# Mutations in an antibody Fv against a Prevotella periplasmic heavy metal sensor

Target, the periplasmic heavy metal sensor from Prevotella (possibly one domain of it): MKRYLIILLLFGASSLVTFAQRHHGKHDFDPAKFKAEMEQFITTEACLTPQEASQFFPLFNEMLRKERALFDQISTLQRVKPATEQGCAEAVRTRDMIEIQIKELQQQYHNRFLKLLPACKVYDALRAQHRFHRQMFKREVCKNRK

Starting Fv, with VH and VL each numbered sequentially: VH: QVQLQESGPGLVAPSQSLSITCTVSGFSLTNKEVNWVRQPPGKGLEWLGMIFRDGAGNYNSALKSRLSISKDNSKSQVFLKMNSLHTDDTARYYCARSNLLILAYWGQGTTLTVSS VL: DIVLTQSPASLSASVGETVTITCRASGNIRNILAWYQQKQGKSPQLLVYYGEFLQDGVPSRFSGSGSGTQYSLKINSLQPEDFGSYYCQHLRLFPYTFGGGTKLEIK

This is the structural model for those sequences.
């Protein structure tokens, strides 16, 4: 259960669009509202000043847009199983290549965050992002039980 | 600092084989993919293929029957080999390193002329 | 294979003008698209990646936009150093094909 939420937290808006598509019959997902709620939550939890927030979130959102591009590639590879052993091996190599690039991208941005903010605020901001997505997942699961 | 440099024979006769070497520095071939690209004189860029970190390759479909890419991680070298050369294989050949699914680092290229 | 069609193939413009180059993909490339500048006799230089992000050191007069199958490179207020050839490339699915190029010449 929680592994699915952790994956959603790592993939940003692209993962959220996929999650919302599963619940299409009720209400369309609003990426702008989700983004605004996430920024408010992170700001509160990491105690960001207005100046810190104004420097951090443009960069943080840039990271999320790039992650989305890479995550969409992984989603494409998973849609259709290749017909051959060679095709399957290539798909595995390509998935691993992209996942490593996602982690390298995250590291590049985390290093930039550490230059903008005190390290403990960066730690808290990243932890808050994870916690926010976990809270959003819990809300959706509770709705579906009703 | 990331650097790539191509070296090759310069002039080769038709029907013979090509071997071009890309020597890299500033990164390990176990950590990054390398691509090959060519450009015929006065024409556009053509992607030839890529080598994965484990040494497997993916190739341009029109050329895959004649083309292989290999590497030696300990020597920091990537090799482009092409058989059965035609005069229209005359081009400048580049190696380029992938970064975040983009070709951010390019060698200066080496010219191959295929002529009698 | 995904084919990239660049337009125009050739373009003449004056210093100070704004130009737009387009790249149309035969299939959805989900913003995994790069733009390169190549000056005569030189290696390609990355300008834009993932359709919109500027490579470090690229002037802000360059901008990329688009989604799905339609992408554009815009150059505001052309400078003398901007003349040369421009290529798009997708890296969505193998093979990682290039567009046919756009030659930008001084008028």

All structures and binding outcomes here come from computation, and none has been measured.

1. VH Phe52→Ser greatly reduces predicted binding relative to the starting Fv, which remains the working design. The CDR-H2 phenylalanine lies against target Arg93 and Met97, whose long side chains give an aromatic ring a good surface to rest on. Serine is small and polar and probably cannot cover that surface, although the variant has no reliable modelled complex in which to check this.

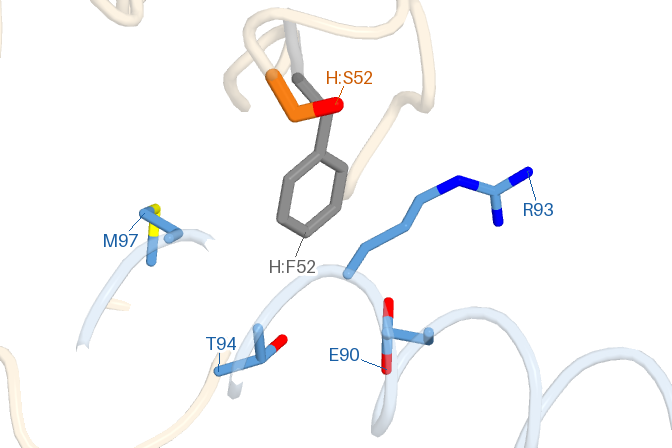
VH Phe52→Ser overlaid on the working design's pose, with the old side chain in gray, the new one in orange, and target Glu90, Arg93, Thr94 and Met97 in blue. In every panel, a dashed line is a polar contact in that particular model; the text goes by what most predictions agree on, which may be fewer bonds.

2. VH Phe52→Ala together with VH Asn58→Thr comes out far behind in the prediction. Alanine removes the ring that meets target Arg93 and Met97, while threonine replaces a CDR-H2 amide that hydrogen bonds to target Glu90. The variant's placement on the target is uncertain. Losing the ring may be enough to explain the result, as in the first variant, so little can be said about threonine.

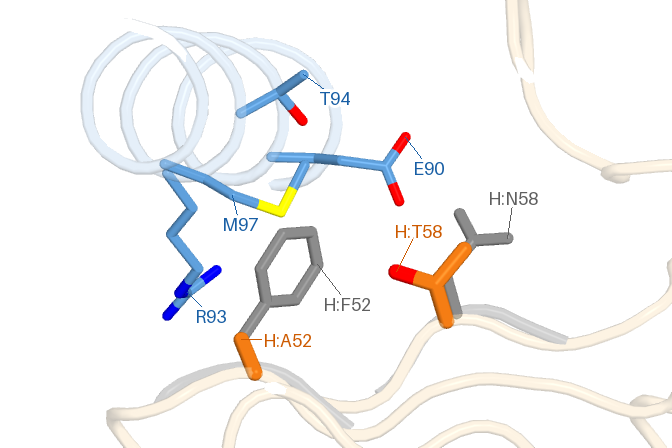
VH Phe52→Ala and VH Asn58→Thr overlaid on the working design's pose, near target Glu90, Arg93, Thr94 and Met97.

3. Combining VH Phe52→Ser with VL Tyr50→Lys is computed to be unfavorable. The CDR-L2 tyrosine rests on target Lys66 and Leu70, and a lysine there would trade aromatic surface for a positive charge beside another positive charge. The new contacts cannot be modelled with confidence. The setback is smaller than with VH Phe52→Ser alone, but that is weak ground for calling the lysine helpful.

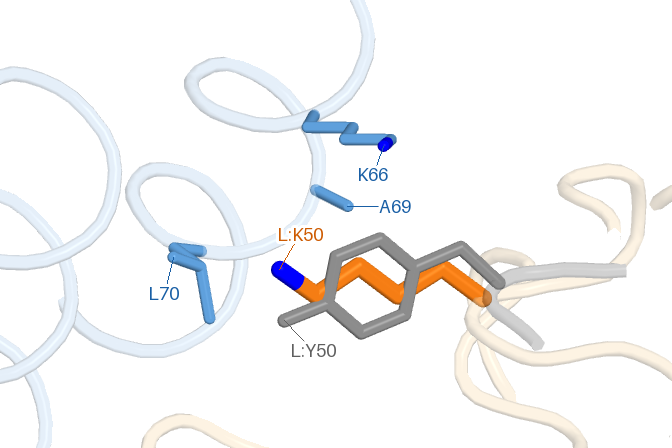
VL Tyr50→Lys overlaid on the working design's pose, beside target Lys66, Ala69 and Leu70.

4. The variant with VH Arg53→Tyr and VL Arg92→Lys is predicted to bind much worse. In the working design, VH Arg53 of CDR-H2 touches target Ile100, and VL Arg92 of CDR-L3 lies along target Gln73 and Thr76, hydrogen bonding to both. Lysine keeps the charge but may not reproduce arginine's hydrogen bonds, and a rigid tyrosine may fit poorly in CDR-H2. No dependable structure is available to distinguish these possibilities.

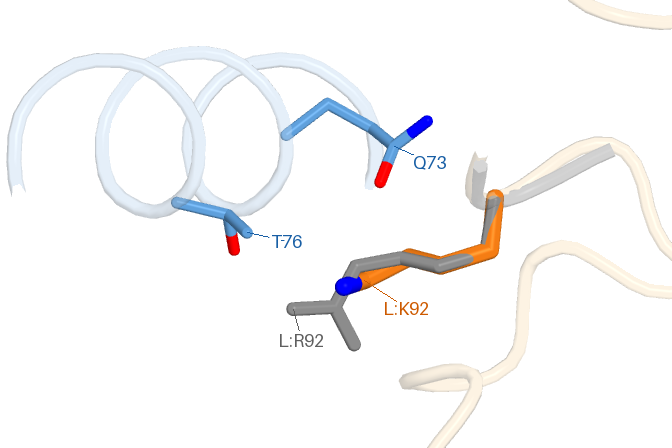
VL Arg92→Lys overlaid on the working design's pose, with target Gln73 and Thr76.

5. VH Arg53→Val leaves predicted binding essentially unchanged. Valine gives up the arginine's contact with target Ile100 and finds no consistent partner, and neighboring VH Phe52 loses its contact with target Met97. The arginine therefore seems to contribute little. With nothing gained, it stays in the working design.

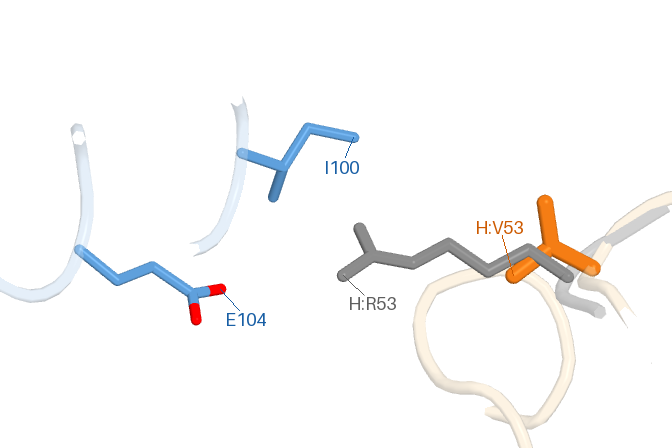
VH Arg53→Val, shown with target Ile100 and Glu104.

6. VL Tyr50→His is predicted to be harmful. Histidine keeps a ring where tyrosine meets target Lys66 and Leu70, but a smaller and more polar one, which plausibly matches the leucine and the lysine's hydrocarbon stem less well. This reading depends on the old contacts, because the variant's binding position is uncertain.

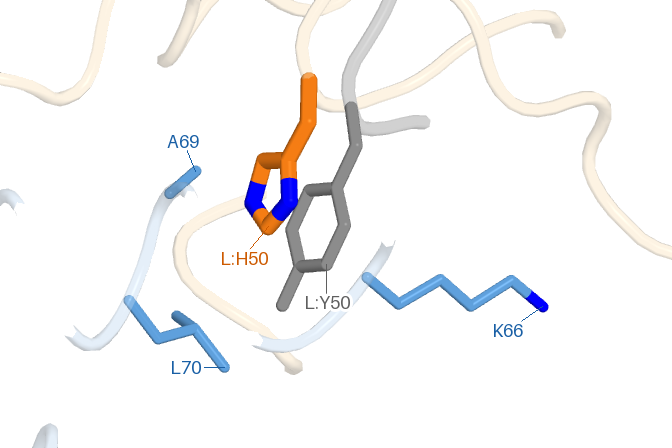
VL Tyr50→His, shown with target Lys66, Ala69 and Leu70.

7. With VH Asn58→Arg and VL Tyr50→Phe, predicted binding is improved, and both mutations enter the working design. Where asparagine offers target Glu90 a hydrogen bond, arginine lies against it and forms a salt bridge. Phenylalanine preserves the contacts with target Lys66 and Leu70, suggesting that they do not need the tyrosine hydroxyl. Elsewhere, VH Leu101 gains contact with target Ile98, and VL Arg92 loses its packing against target Gln73. The salt bridge is a plausible source of the gain, but neither mutation is tested alone.

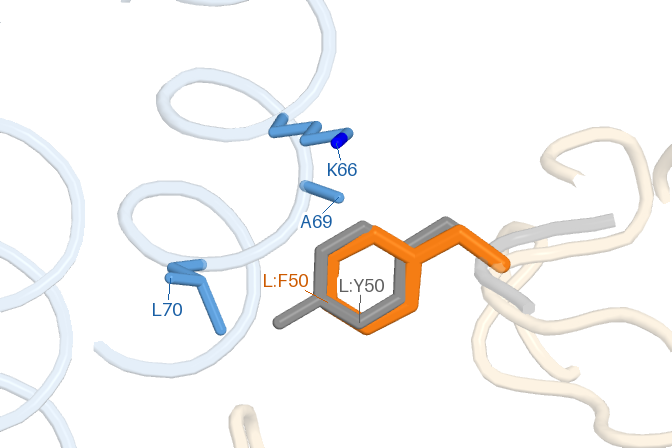
VL Tyr50→Phe, shown with target Lys66, Ala69 and Leu70.

8. VH Ser98→Leu comes out ahead in the prediction and is carried forward. The CDR-H3 serine only grazes target Gln101, whereas leucine reaches target Met97, and the added nonpolar contact probably accounts for the benefit. Nearby contacts shift too. VH Phe52 now meets target Glu90, VH Leu101 trades its packing against target Ile98 and Gln101 for target Gln73, and VH Leu100 loses a backbone hydrogen bond to target Gln101.

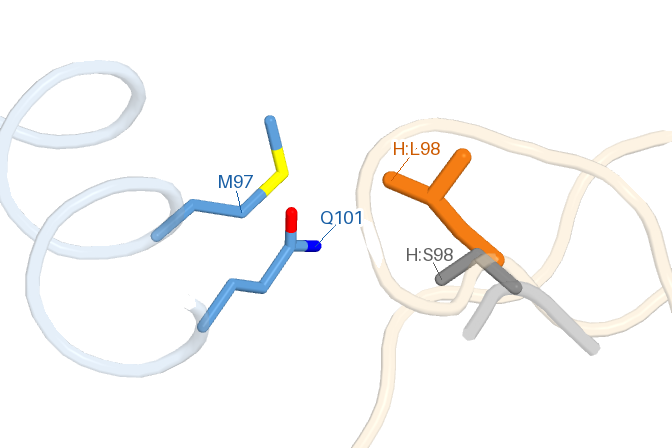
VH Ser98→Leu, shown with target Met97 and Gln101.

9. VH Asp54→Leu with VH Leu101→Ile is computed to be strongly unfavorable, and neither is kept. The CDR-H2 aspartate sits against target Arg93 and forms a salt bridge with it, while the uncharged leucine makes no lasting contact. In CDR-H3, isoleucine retains the contact with target Leu70 and the backbone hydrogen bond to target Gln101, but leans on Gln101 instead of Gln73. VH Phe52 and VL Phe53 also lose contact with target Glu90 and Arg65, respectively, and VL Arg92 loses a hydrogen bond to target Gln73. The missing salt bridge is a likely cause, though isoleucine's different branching may contribute.

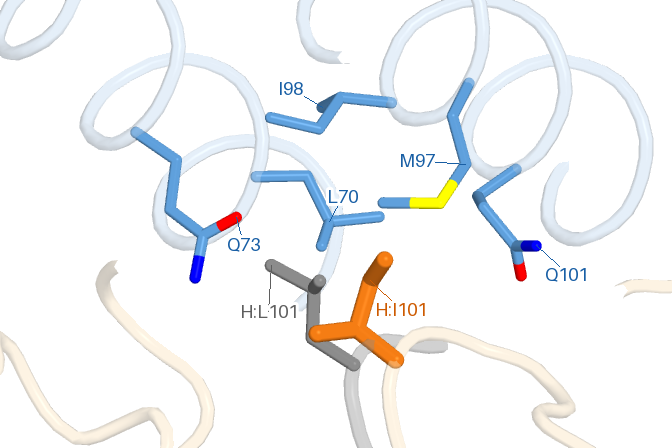
VH Leu101→Ile among target Leu70, Gln73, Met97, Ile98 and Gln101.

10. VH Asn31→Lys is predicted to be harmless but brings no gain, so it is not adopted. The CDR-H1 asparagine only brushes target Glu104. A lysine could in principle pair with that glutamate, but this one has no persistent contact with the target, which suggests that the position is peripheral.

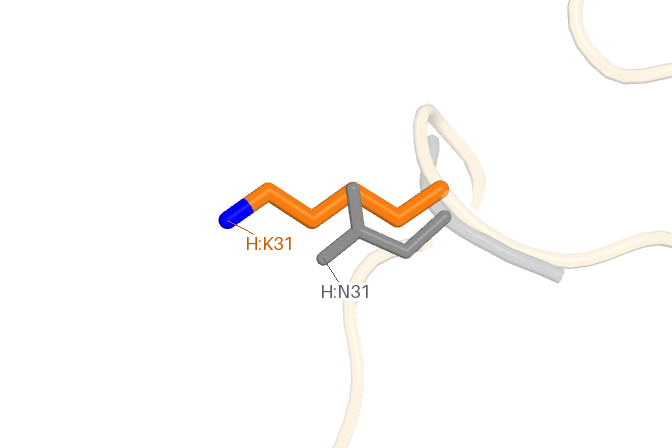
VH Asn31→Lys, with no target residue near enough to be drawn.

11. VH Phe52→Asp sharply reduces predicted binding, and phenylalanine stays. In the working design, the ring lies against target Glu90 and Arg93. Aspartate might attract the arginine, but it also brings a negative charge near the glutamate, and the variant cannot be placed reliably. Since serine and alanine variants also fall behind, the simplest inference is that this position needs the ring's broad nonpolar surface.

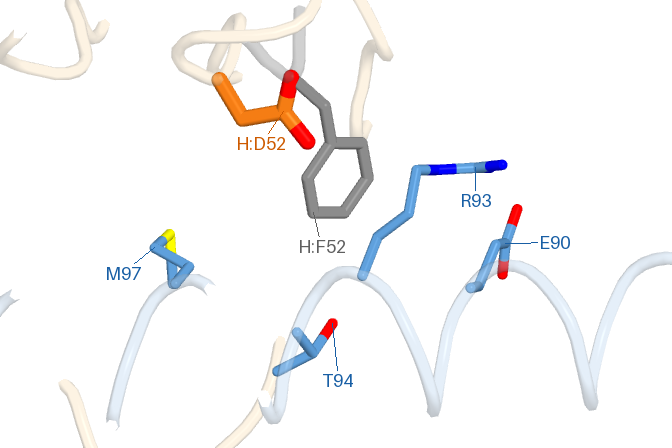
VH Phe52→Asp, shown with target Glu90, Arg93, Thr94 and Met97.

12. The variant with VH Leu101→Met and VL Arg30→Gly is predicted to bind better and becomes the working design. Methionine keeps leucine's contacts with target Leu70 and Gln73 and its backbone hydrogen bond to target Gln101, and the longer, flexible side chain also settles against target Met97 and Gln101. VH Leu100 regains its backbone hydrogen bond to that glutamine. In CDR-L1, glycine gives up the arginine's packing against target Asp72 and only skims target Ala69 and Asp72. Target Gln73 loses its contact with VL Ile32 and its side-chain hydrogen bond from VL Arg92. A closer fit by methionine may outweigh these losses, but its effect cannot be separated from the glycine's.

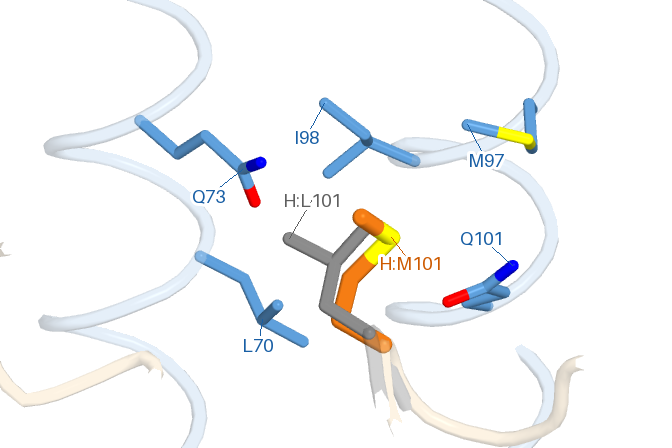
VH Leu101→Met among target Leu70, Gln73, Met97, Ile98 and Gln101.

13. VH Met101→Leu and VL Phe50→Tyr, which restore the starting residues, come out far behind in the prediction and are dropped. Leucine still touches target Leu70 and keeps the backbone hydrogen bond, but lacks methionine's packing against target Gln73, Met97 and Gln101. Tyrosine meets only target Lys66, where phenylalanine also covers target Ala69 and Leu70. VH Phe52 loses contact with target Glu90, and VL Arg92 loses its backbone hydrogen bond to target Gln73, though VL Ile32 touches that residue again. Poorer coverage of the target's nonpolar surface probably explains the drop, with each mutation's share unknown.

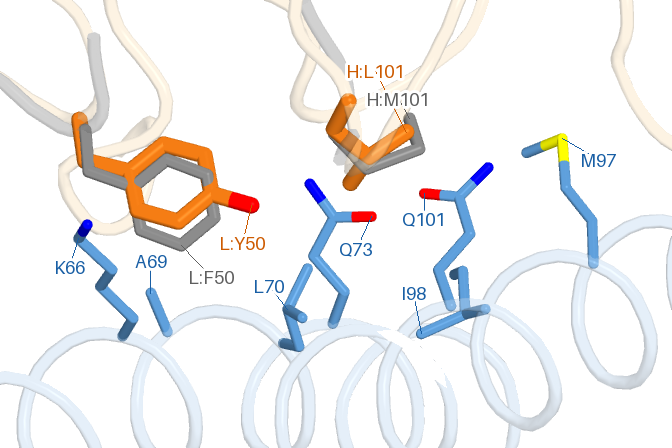
VH Met101→Leu and VL Phe50→Tyr, shown with target Lys66, Ala69, Leu70, Gln73, Met97, Ile98 and Gln101.

14. VL Tyr96→Glu is predicted to be harmful and is not kept. The CDR-L3 tyrosine has only a glancing contact with target Met97, and glutamate has no stable one, so direct contacts explain little. A charge near this nonpolar patch may be costly, or the effect may be indirect. VH Phe52, Asp54 and Leu100 lose their packing against target Glu90, Arg93 and Gln101, respectively, while VL Ile32 and Phe94 gain contact with target Gln73 and Thr94.

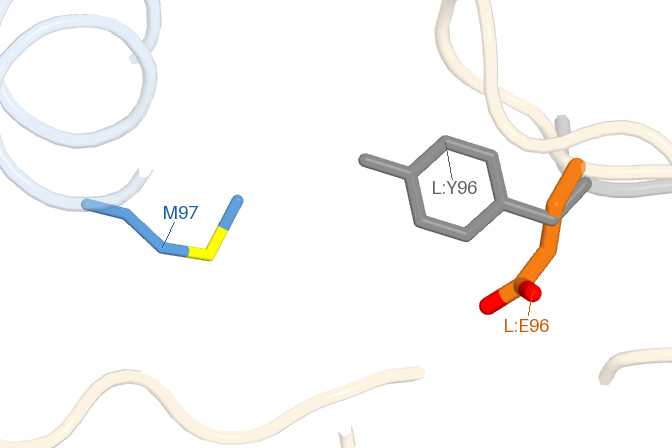
VL Tyr96→Glu, shown with target Met97.

15. With VH Arg58→Tyr and VL Arg92→Asn, predicted binding is reduced, so both arginines remain. Tyrosine still lies against target Glu90 but cannot form the salt bridge. Asparagine keeps the backbone hydrogen bond to target Gln73, but its shorter side chain loses both the hydrogen bond and the packing with target Thr76. VH Phe52 shifts from target Glu90 to Thr94, VL Phe94 also leaves target Glu90, and VL Ile32 and Leu93 pick up target Gln73 and Thr76. These new contacts apparently do not make up for the lost polar interactions, and either mutation could be responsible.

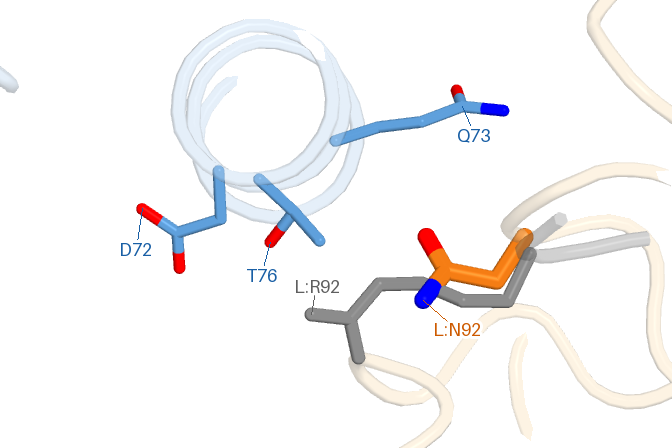
VL Arg92→Asn, shown with target Asp72, Gln73 and Thr76.

The best design overall is variant 12, which is predicted to bind far better than the starting Fv and has a confidently modelled interface. It carries VH Asn58→Arg, VH Ser98→Leu, VH Leu101→Met, VL Arg30→Gly and VL Tyr50→Phe.

Final sequence: VH: QVQLQESGPGLVAPSQSLSITCTVSGFSLTNKEVNWVRQPPGKGLEWLGMIFRDGAGRYNSALKSRLSISKDNSKSQVFLKMNSLHTDDTARYYCARLNLMILAYWGQGTTLTVSS VL: DIVLTQSPASLSASVGETVTITCRASGNIGNILAWYQQKQGKSPQLLVYFGEFLQDGVPSRFSGSGSGTQYSLKINSLQPEDFGSYYCQHLRLFPYTFGGGTKLEIK

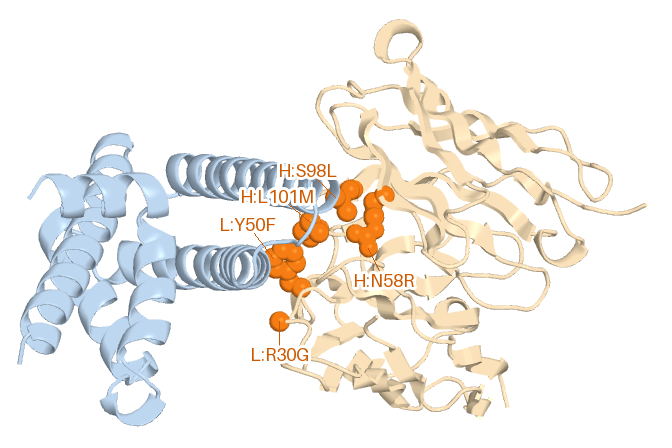
The whole final complex, with the target in pale blue, the Fv in pale orange and the side chains that differ from the start as orange spheres.

On this helical target, the predictions favor nonpolar coverage around Leu70 and Met97. Leucine at VH 98 is the one gain shown by a single mutation, while a flexible methionine at VH 101 and a phenylalanine at VL 50 are supported by paired mutations. Around target Glu90 and Arg93, they favor an aromatic ring at VH 52 flanked by complementary charges, with VH Asp54 facing the arginine and VH Arg58 facing the glutamate. A long hydrogen-bond donor at VL 92 appears to suit target Thr76, though the evidence for all three charged residues also comes from pairs. Backbone hydrogen bonds from CDR-H3 to target Gln101 and from CDR-L3 to target Gln73 complete the center of the modelled interface. Salt bridges from VH Lys32 to target Glu104 and from VL Glu52 to target Arg65 are present but untested.

The predictions argue against small or charged replacements for VH Phe52, histidine at VL 50, glutamate at VL 96, and combinations that remove the salt bridges to target Glu90 or Arg93. VH 31 and VH 53 look more tolerant, accepting lysine and valine, respectively, with little change in predicted binding.